# Reshaping an antibody interface on human FDXACB1

The most distinctive residue at this site is a loop lysine, ringed by acidic side chains from the antibody's heavy chain. It belongs to the target, human ferredoxin-fold anticodon-binding domain-containing protein 1 (FDXACB1).

Target: LYPPCYVHDVSFWIDQKKGFDELEFHTVARAVSQDTIISIQFLSRFQHPKTQQVSLCYRLTYQTCDKALTQQQVASMQSQFRKEIQQHLYVIPR

Starting antibody Fv: VH: QVQLVQSGAEVKKPGATVKISCKVSGYTFTDYYMHWVQQAPGKGLEWMGRVDPEDGETKYDPKFQGRVTITADTSTDTAYMELSSLRSEDTAVYYCARDYYGDISYWRYFDYWGQGTLVTVSS VL: DIVMTQSPDSLAVSLGERATINCKSSQSVLYSSDNKNYLAWYQQKPGQPPKLLIYWASTRESGVPDRFSGSGSGTDFTLTISSLQAEDVAVYYCQQHYSTPTFGQGTKLEQL

In silico complex, binder last:
């Protein structure tokens, strides 16, 4: 268990008319993390009872096989990922 | 009653441009994407592209990128597909199709179709 | 692009008999966030536009007779007509919408 493993969740509101492209979400995650994200797990769907807005939550697991990641490096990747999905996927990070 | 009514058949020469209309009724035009699908004679269906009538955003299949322009006119509830630099291979029936407004999906299926417009490209 | 492959290319079935059409995708069309297979089936008769029959792999569109059913998950899907009627003679297409929409090559269903 040499390299540490970091887990970060991302949640975001979707644009229900434009919709959410799950395949592109995975593509952006791979690109931003240079394949450091080894797992992407859907956790939950929430629909706000008054506004009917839908949010999705995914769990990201960061790990490498050859170099130790720091918490700061992972936080930077997570921050960039949140920006990239907002730019590419019609989502608003929570 | 949802209806998609397309403009009539056209005969064109190679190198020309065709513009097909698709007038909708029975629903709010800006609430749904409008897609265009090509069907060459004796062949299957091929997605060409789509437009969001609300903001004009488009996406195109790479096979048609650069030759196809899809637009929407909300004042007349009419979508248009323009295909330029026509070739004999473009001889086909062209359909407009409305997608189903899904809860979360980005890409969708098509619940209503226009009657089709035959475009014949010949010298 | 996700490639959709139908089998058979054509089949002939006697009235009242079962018709089965298969559709296979080159990758899964199951959306994890809503657990739905993004696969639709269409019927197309000569000179007419396609007509939606089934969406989300197994949900019948309004007005479609009960004899039409869809099944399958992931990459393997089936359209079944339990008791063929003369008006069911048509070409049938599957379509995925997990990504940029693609259609199967079509299956021509004829009356034997």
């Amino acid at each position: 268990l040499y390299p540490p493993c970091y887990v970060h969740d991302v949640s975001f509101w979707i644009d229900q008319k434009k919709g959410f492209d799950e395949l592109e979400f995975h593509t952006v995650a791979r690109a931003v993390s240079q394949d450091t994200i080894i797992s992407i797990q859907f956790l939950s769907r929430f629909q706000h009872p008054k506004t009917q807005q839908v949010s999705l939550c995914y769990r990201l697991t960061y790990q490498t096989c050859d170099k130790a990641l720091t918490q700061q490096q992972v936080a930077s990747m997570q921050s960039q990922f949140r920006k990239e999905i907002q730019q590419h996927l019609y989502v608003i990070p929570r | 009653q949802v209806q998609l009514v397309q403009s009539g058949a056209e005969v064109k020469k190679p190198g020309a441009t065709v513009k097909i209309s698709c007038k909708v009724s029975g629903y709010t035009f800006t609430d749904y994407y409008m897609h265009w699908v090509q069907q060459a004679p004796g062949k299957g269906l091929e997605w060409m592209g789509r437009v969001d009538p609300e903001d004009g955003e488009t996406k195109y299949d790479p096979k048609f990128q650069g030759r196809v322009t899809i637009t929407a006119d909300t004042s007349t509830d009419t979508a248009y597909m323009e295909l330029s630099s026509l070739r004999s291979e473009d001889t086909a029936v062209y359909y407009c199709a409305r997608d189903y407004y899904g809860d979360i999906s980005y890409w969708r299926y098509f619940d209503y179709w226009g009657q089709g417009t035959l475009v014949t490209v010949s010298s | 692009d996700i490639v959709m492959t139908q089998s058979p290319d054509s089949l002939a079935v006697s009235l009242g008999e079962r018709a089965t059409i298969n559709c296979k995708s080159s990758q899964s069309v199951l959306y994890s966030s809503d657990n739905k297979n993004y696969l639709a089936w269409y019927q197309q008769k000569p000179g007419q536009p396609p007509k939606l029959l089934i969406y989300w792999a197994s949900t019948r569109e309004s007005g479609v007779p009960d004899r039409f059913s869809g099944s399958g998950s992931g990459t393997d899907f089936t359209l079944t007509i339990s008791s063929l009627q003369a008006e069911d003679v048509a070409v049938y297409y599957c379509q995925q919408h997990y990504s940029t929409p693609t259609f199967g090559q079509g299956t021509k269903l004829e009356q034997l």

All structures and outcomes here are computed, not measured. Numbering runs sequentially along each chain, without an antibody scheme.

That lysine, target K18, forms salt bridges with heavy-chain D52, D55 and E57, while target K17 pairs with heavy-chain D52 and E54. CDR-H3 hydrogen-bonds to the backbone of target F20, and CDR-L1 meets target E22, F42 and L56. Each variant is built on the baseline, meaning the best design so far.

## 1. Light-chain H97Y + S99D

Predicted binding after H97Y + S99D is weaker. In CDR-L3, H97 has no stable target contact and S99 only grazes target L23. An aspartate may be unwelcome beside leucine, but the variant cannot be placed reliably, so that is a guess. The starting design remains the baseline.

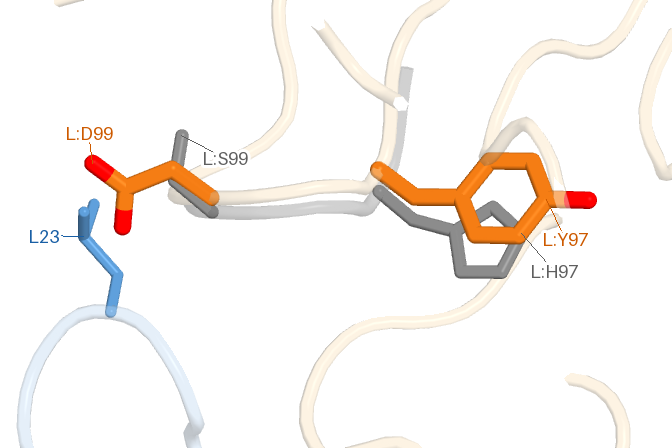
Light-chain H97Y + S99D with target L23, showing old side chains in gray, new ones in orange and target residues in blue. Each close-up shows one of several predicted models, with close polar atoms joined by dashes; only those that persist from model to model count as bonds in the text.

## 2. Light-chain Y31F + H97Y

The Y31F + H97Y variant is modelled to bind about as tightly as the baseline, which stays. Light-chain F31 still rests against target E22, but lacks the hydroxyl that bonded to the F20 and E22 backbone. The salt bridge from heavy-chain D103 to target R45 also goes. Those bonds seem dispensable here, unless H97Y compensates.

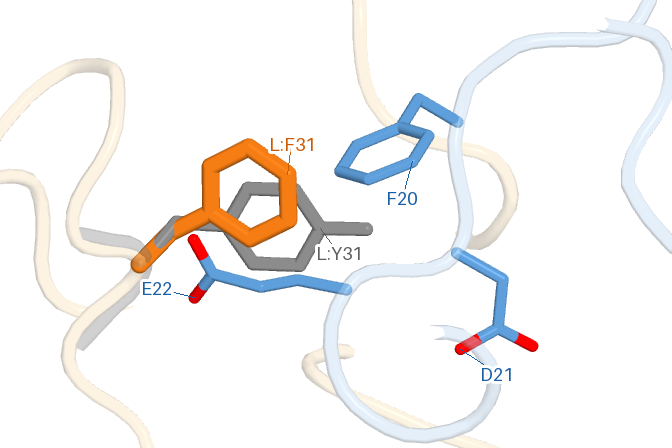
Light-chain Y31F with target F20, D21 and E22.

## 3. Light-chain S32N + H97Y

Basically, S32N + H97Y leaves predicted binding about where it is, so the baseline holds. Light-chain S32 hydrogen-bonds to target E22 through both backbone and side chain, whereas N32 merely brushes target F42. Heavy-chain Y106 and light-chain Y31 also lose their bonds to target F20. The contacts don't explain why this costs so little.

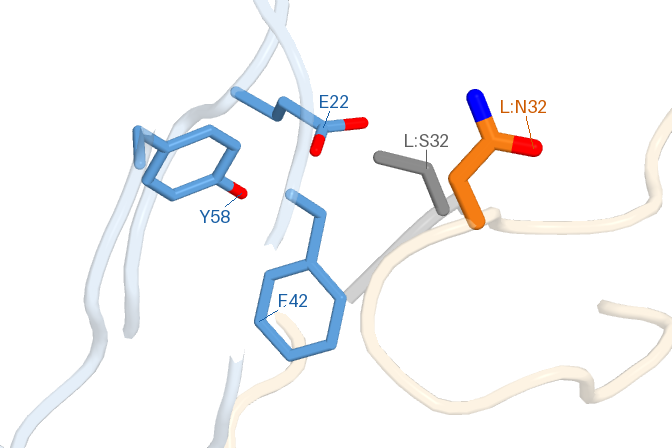
Light-chain S32N with target E22, F42 and Y58.

## 4. Light-chain S32H + H97Y

With S32H + H97Y installed, the antibody is expected to be a slightly better binder. Light-chain H32 keeps only the backbone bond to target E22, and Y97 stays off the target, but heavy-chain Y33 gains a bond to the target K18 backbone. Since only position 32 differs from variant 3, histidine appears to suit it better than asparagine. Both changes carry forward.

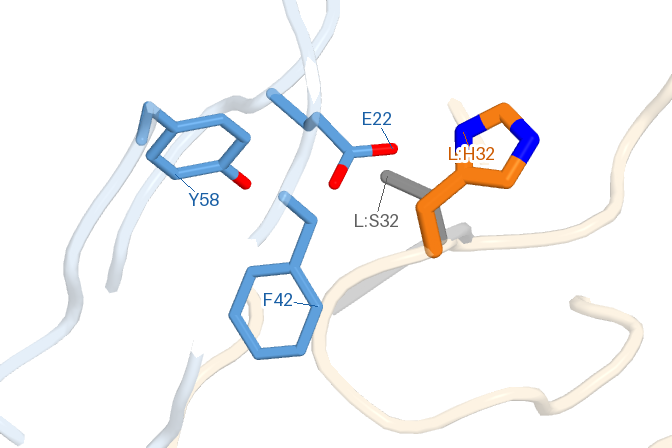
Light-chain S32H with target E22, F42 and Y58.

## 5. Light-chain H32S + T59E

Here's what H32S + T59E does: it lowers predicted affinity. The restored serine lacks histidine's backbone bond to target E22, and light-chain S33 comes away from target L56. Position 59, in CDR-L2, makes no lasting contact either way. A looser CDR-L1 is a plausible cause, though the added charge could matter too. Neither change is kept.

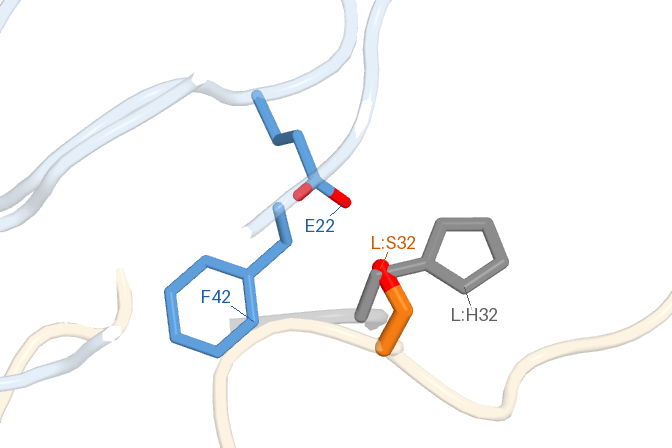
Light-chain H32S with target E22 and F42.

## 6. Light-chain H32S + S33V

The computed effect of H32S + S33V is reduced target engagement. Both positions lose their backbone bonds to target E22, and V33 touches target F42 but no longer L56. Light-chain Y98 also leaves target L23. Valine's branching next to the backbone may fit this loop poorly, despite the hydrophobic surroundings. The baseline stands.

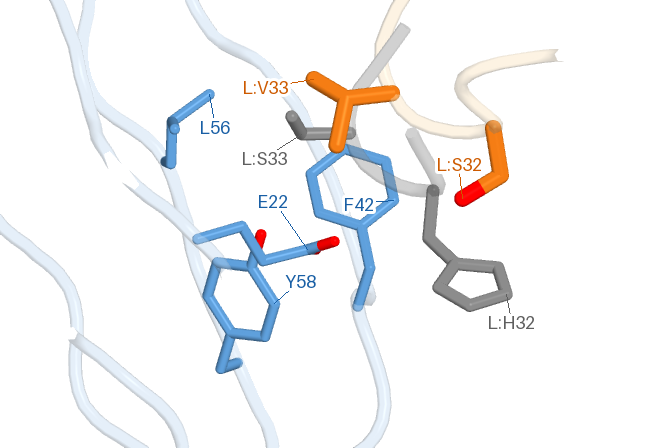
Light-chain H32S + S33V with target E22, F42, L56 and Y58.

## 7. Light-chain H32S + Y98F

Modelled binding after H32S + Y98F is slightly weaker, so the pair is dropped. Light-chain F98 lies against target L23 as the tyrosine does, but S32 loses the bond to target E22, and heavy-chain Y106 loses its bond to target F20. With the reversion present, the missing hydroxyl cannot be singled out.

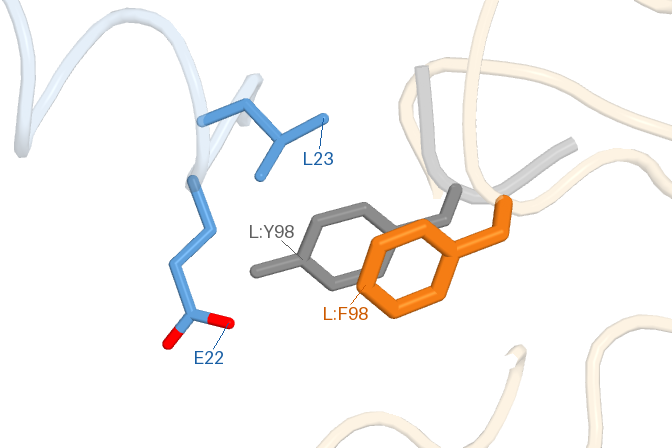
Light-chain Y98F with target E22 and L23.

## 8. Light-chain H32S + Y98W

The H32S + Y98W variant is predicted to bind about as tightly as the baseline and is not adopted. Light-chain W98 still covers target L23, and the same bonds disappear as in variant 7. The larger ring may offset those losses by burying more of the leucine.

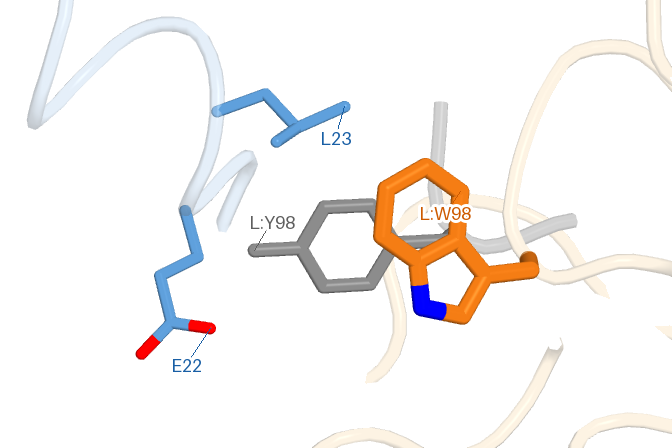
Light-chain Y98W with target E22 and L23.

## 9. Heavy-chain Y100W + light-chain H32S + S33P + W56Y

Together, Y100W + H32S + S33P + W56Y push predicted binding sharply upward. Light-chain P33 gives up serine's backbone bond to target E22, as proline has no amide hydrogen, but stays against target F42 and L56. Light-chain S32 now bonds to E22 through backbone and side chain and touches F42. Heavy-chain I104 gains contact with target R45, and light-chain Y98 and S99 with target E22 and L23, respectively.

Proline may hold CDR-L1 in a favorable shape. Neither heavy-chain position 100 nor light-chain position 56 contacts the target steadily, before or after, but either could support the loops, so the credit belongs to the set. All four changes enter the baseline.

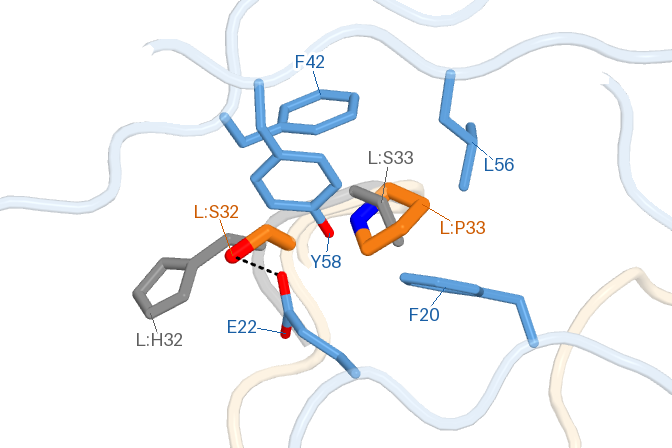
Light-chain H32S + S33P with target F20, E22, F42, L56 and Y58.

## 10. Heavy-chain W100Y + light-chain Y31W

With W100Y + Y31W in place, the antibody is expected to be a far poorer binder. Light-chain W31 touches target F20 and bonds to E22, but loses tyrosine's bond to the F20 backbone. Heavy-chain Y106 loses its own F20 bond, and heavy-chain D103 its salt bridge to target R45. The bulky indole may displace CDR-H3, or reverting position 100 may unsettle that loop from within. Both changes are discarded.

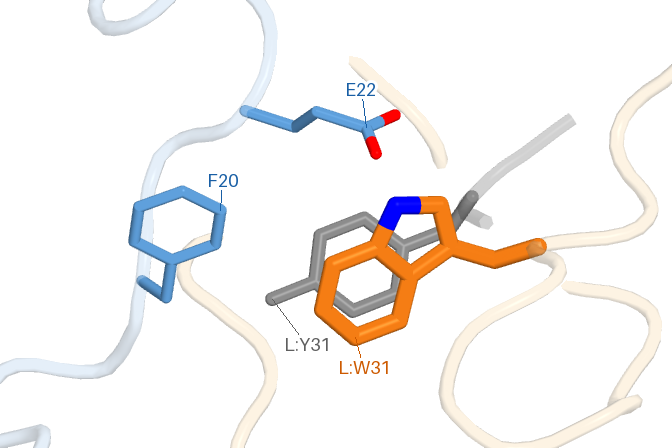
Light-chain Y31W with target F20 and E22.

## 11. Heavy-chain W100Y + light-chain P33I

What W100Y + P33I does is lower computed affinity greatly. Light-chain I33 reaches target F20 and Y58 as well as F42 and L56, yet heavy-chain I104 leaves target R45 and V54. Extra local contact may come at the expense of overall fit. This variant shares W100Y with the previous one, so that reversion is also a suspect. The baseline is unchanged.

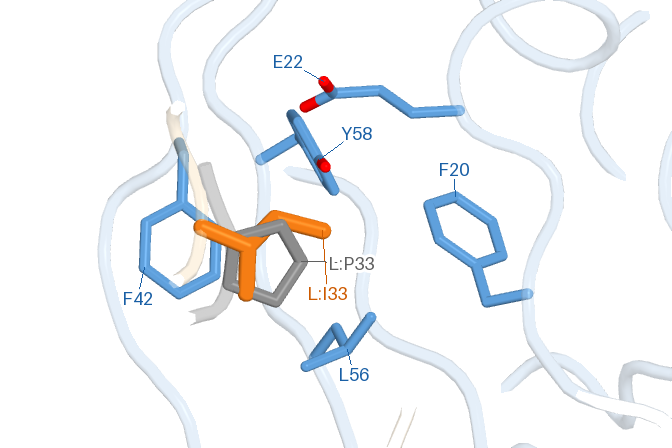
Light-chain P33I with target F20, E22, F42, L56 and Y58.

## 12. Heavy-chain G102P + light-chain S32H

The predicted effect of G102P + S32H is improved target engagement. Light-chain H32 retains serine's hydrogen bonding to target E22 and contact with F42, and adds packing against E22. Light-chain P33 reaches target F20, and heavy-chain R108 bonds to the target K18 backbone. Heavy-chain P102, like the glycine, has no stable target contact but may stiffen CDR-H3. Their contributions cannot be separated, and both carry forward.

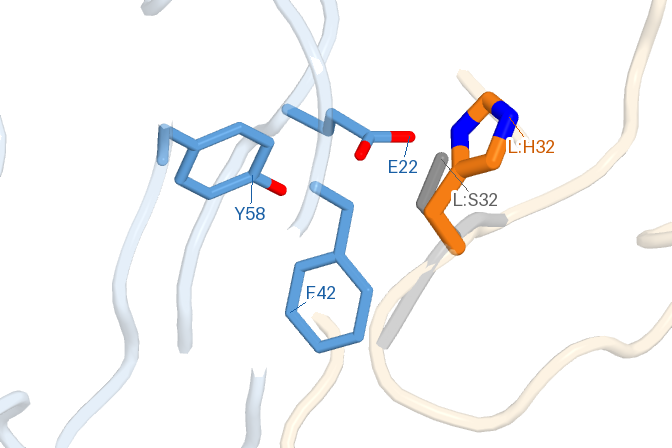
Light-chain S32H with target E22, F42 and Y58.

## 13. Light-chain L30Y

Predicted binding after L30Y is about the same. Either side chain only skims target E22, suggesting that this CDR-L1 position offers a ring little to grip. Heavy-chain Y101 picks up target K17, while light-chain S99 lets go of target L23. The baseline keeps its leucine.

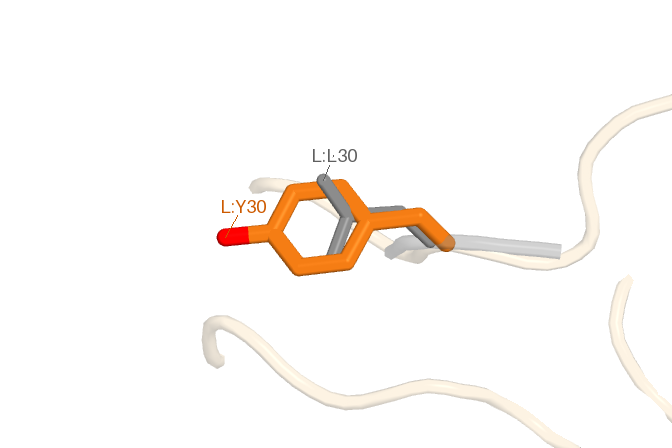
Light-chain L30Y, with no target residue near enough to draw.

## 14. Heavy-chain D31Y

The D31Y variant is modelled to bind far less tightly than the baseline. Both residues only graze target K17 from CDR-H1, but contacts shift elsewhere. Heavy-chain Y101 engages target Q16 and K17, while heavy-chain D103 and I104 lose target R45, and heavy-chain E57 stops packing against target Y90. Removing a negative charge near the lysines, or adding bulk, may disturb how the heavy chain sits. The aspartate stays.

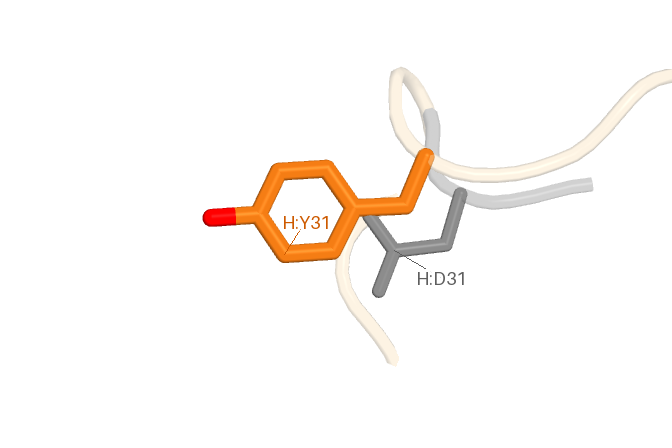
Heavy-chain D31Y, with no target residue near enough to draw.

## The resulting design and what the target wants

The best design is variant 12, predicted to bind far better than the start. It carries heavy-chain Y100W + G102P and light-chain S32H + S33P + W56Y + H97Y.

Final sequence: VH: QVQLVQSGAEVKKPGATVKISCKVSGYTFTDYYMHWVQQAPGKGLEWMGRVDPEDGETKYDPKFQGRVTITADTSTDTAYMELSSLRSEDTAVYYCARDWYPDISYWRYFDYWGQGTLVTVSS VL: DIVMTQSPDSLAVSLGERATINCKSSQSVLYHPDNKNYLAWYQQKPGQPPKLLIYYASTRESGVPDRFSGSGSGTDFTLTISSLQAEDVAVYYCQQYYSTPTFGQGTKLEQL

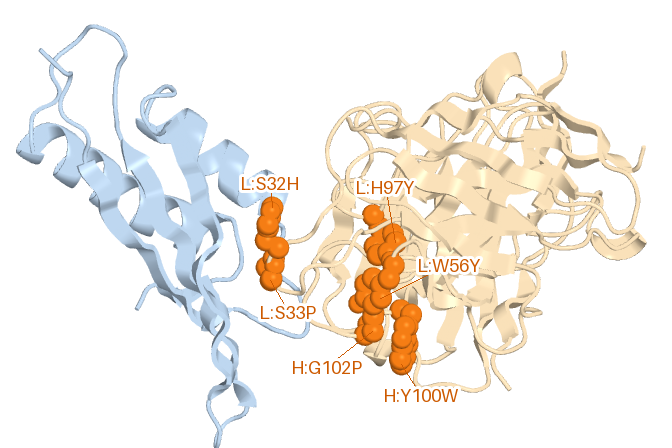
The whole final complex, with the target pale blue, the antibody pale orange and side chains that differ from the start as orange spheres.

The predictions favor acidic side chains around target K17 and K18, supplied by heavy-chain D52, E54, D55 and E57, with D31 nearby. In CDR-H3, they favor D103 paired with target R45, and hydrophobic I104 and aromatic Y106 bonded backbone to backbone with target F20. Heavy-chain W100 and P102 accompany the gains, possibly by shaping that loop.

On the light chain, the favored arrangement is a single aromatic ring at 31, histidine at 32 against target E22, proline at 33 on target F20, F42 and L56, and an aromatic at 98 over target L23.

The clearest thing to avoid is heavy-chain D31Y. The predictions also disfavor heavy-chain W100Y and light-chain Y31W, T59E, S99D and valine or isoleucine at 33, although each appears only alongside another change.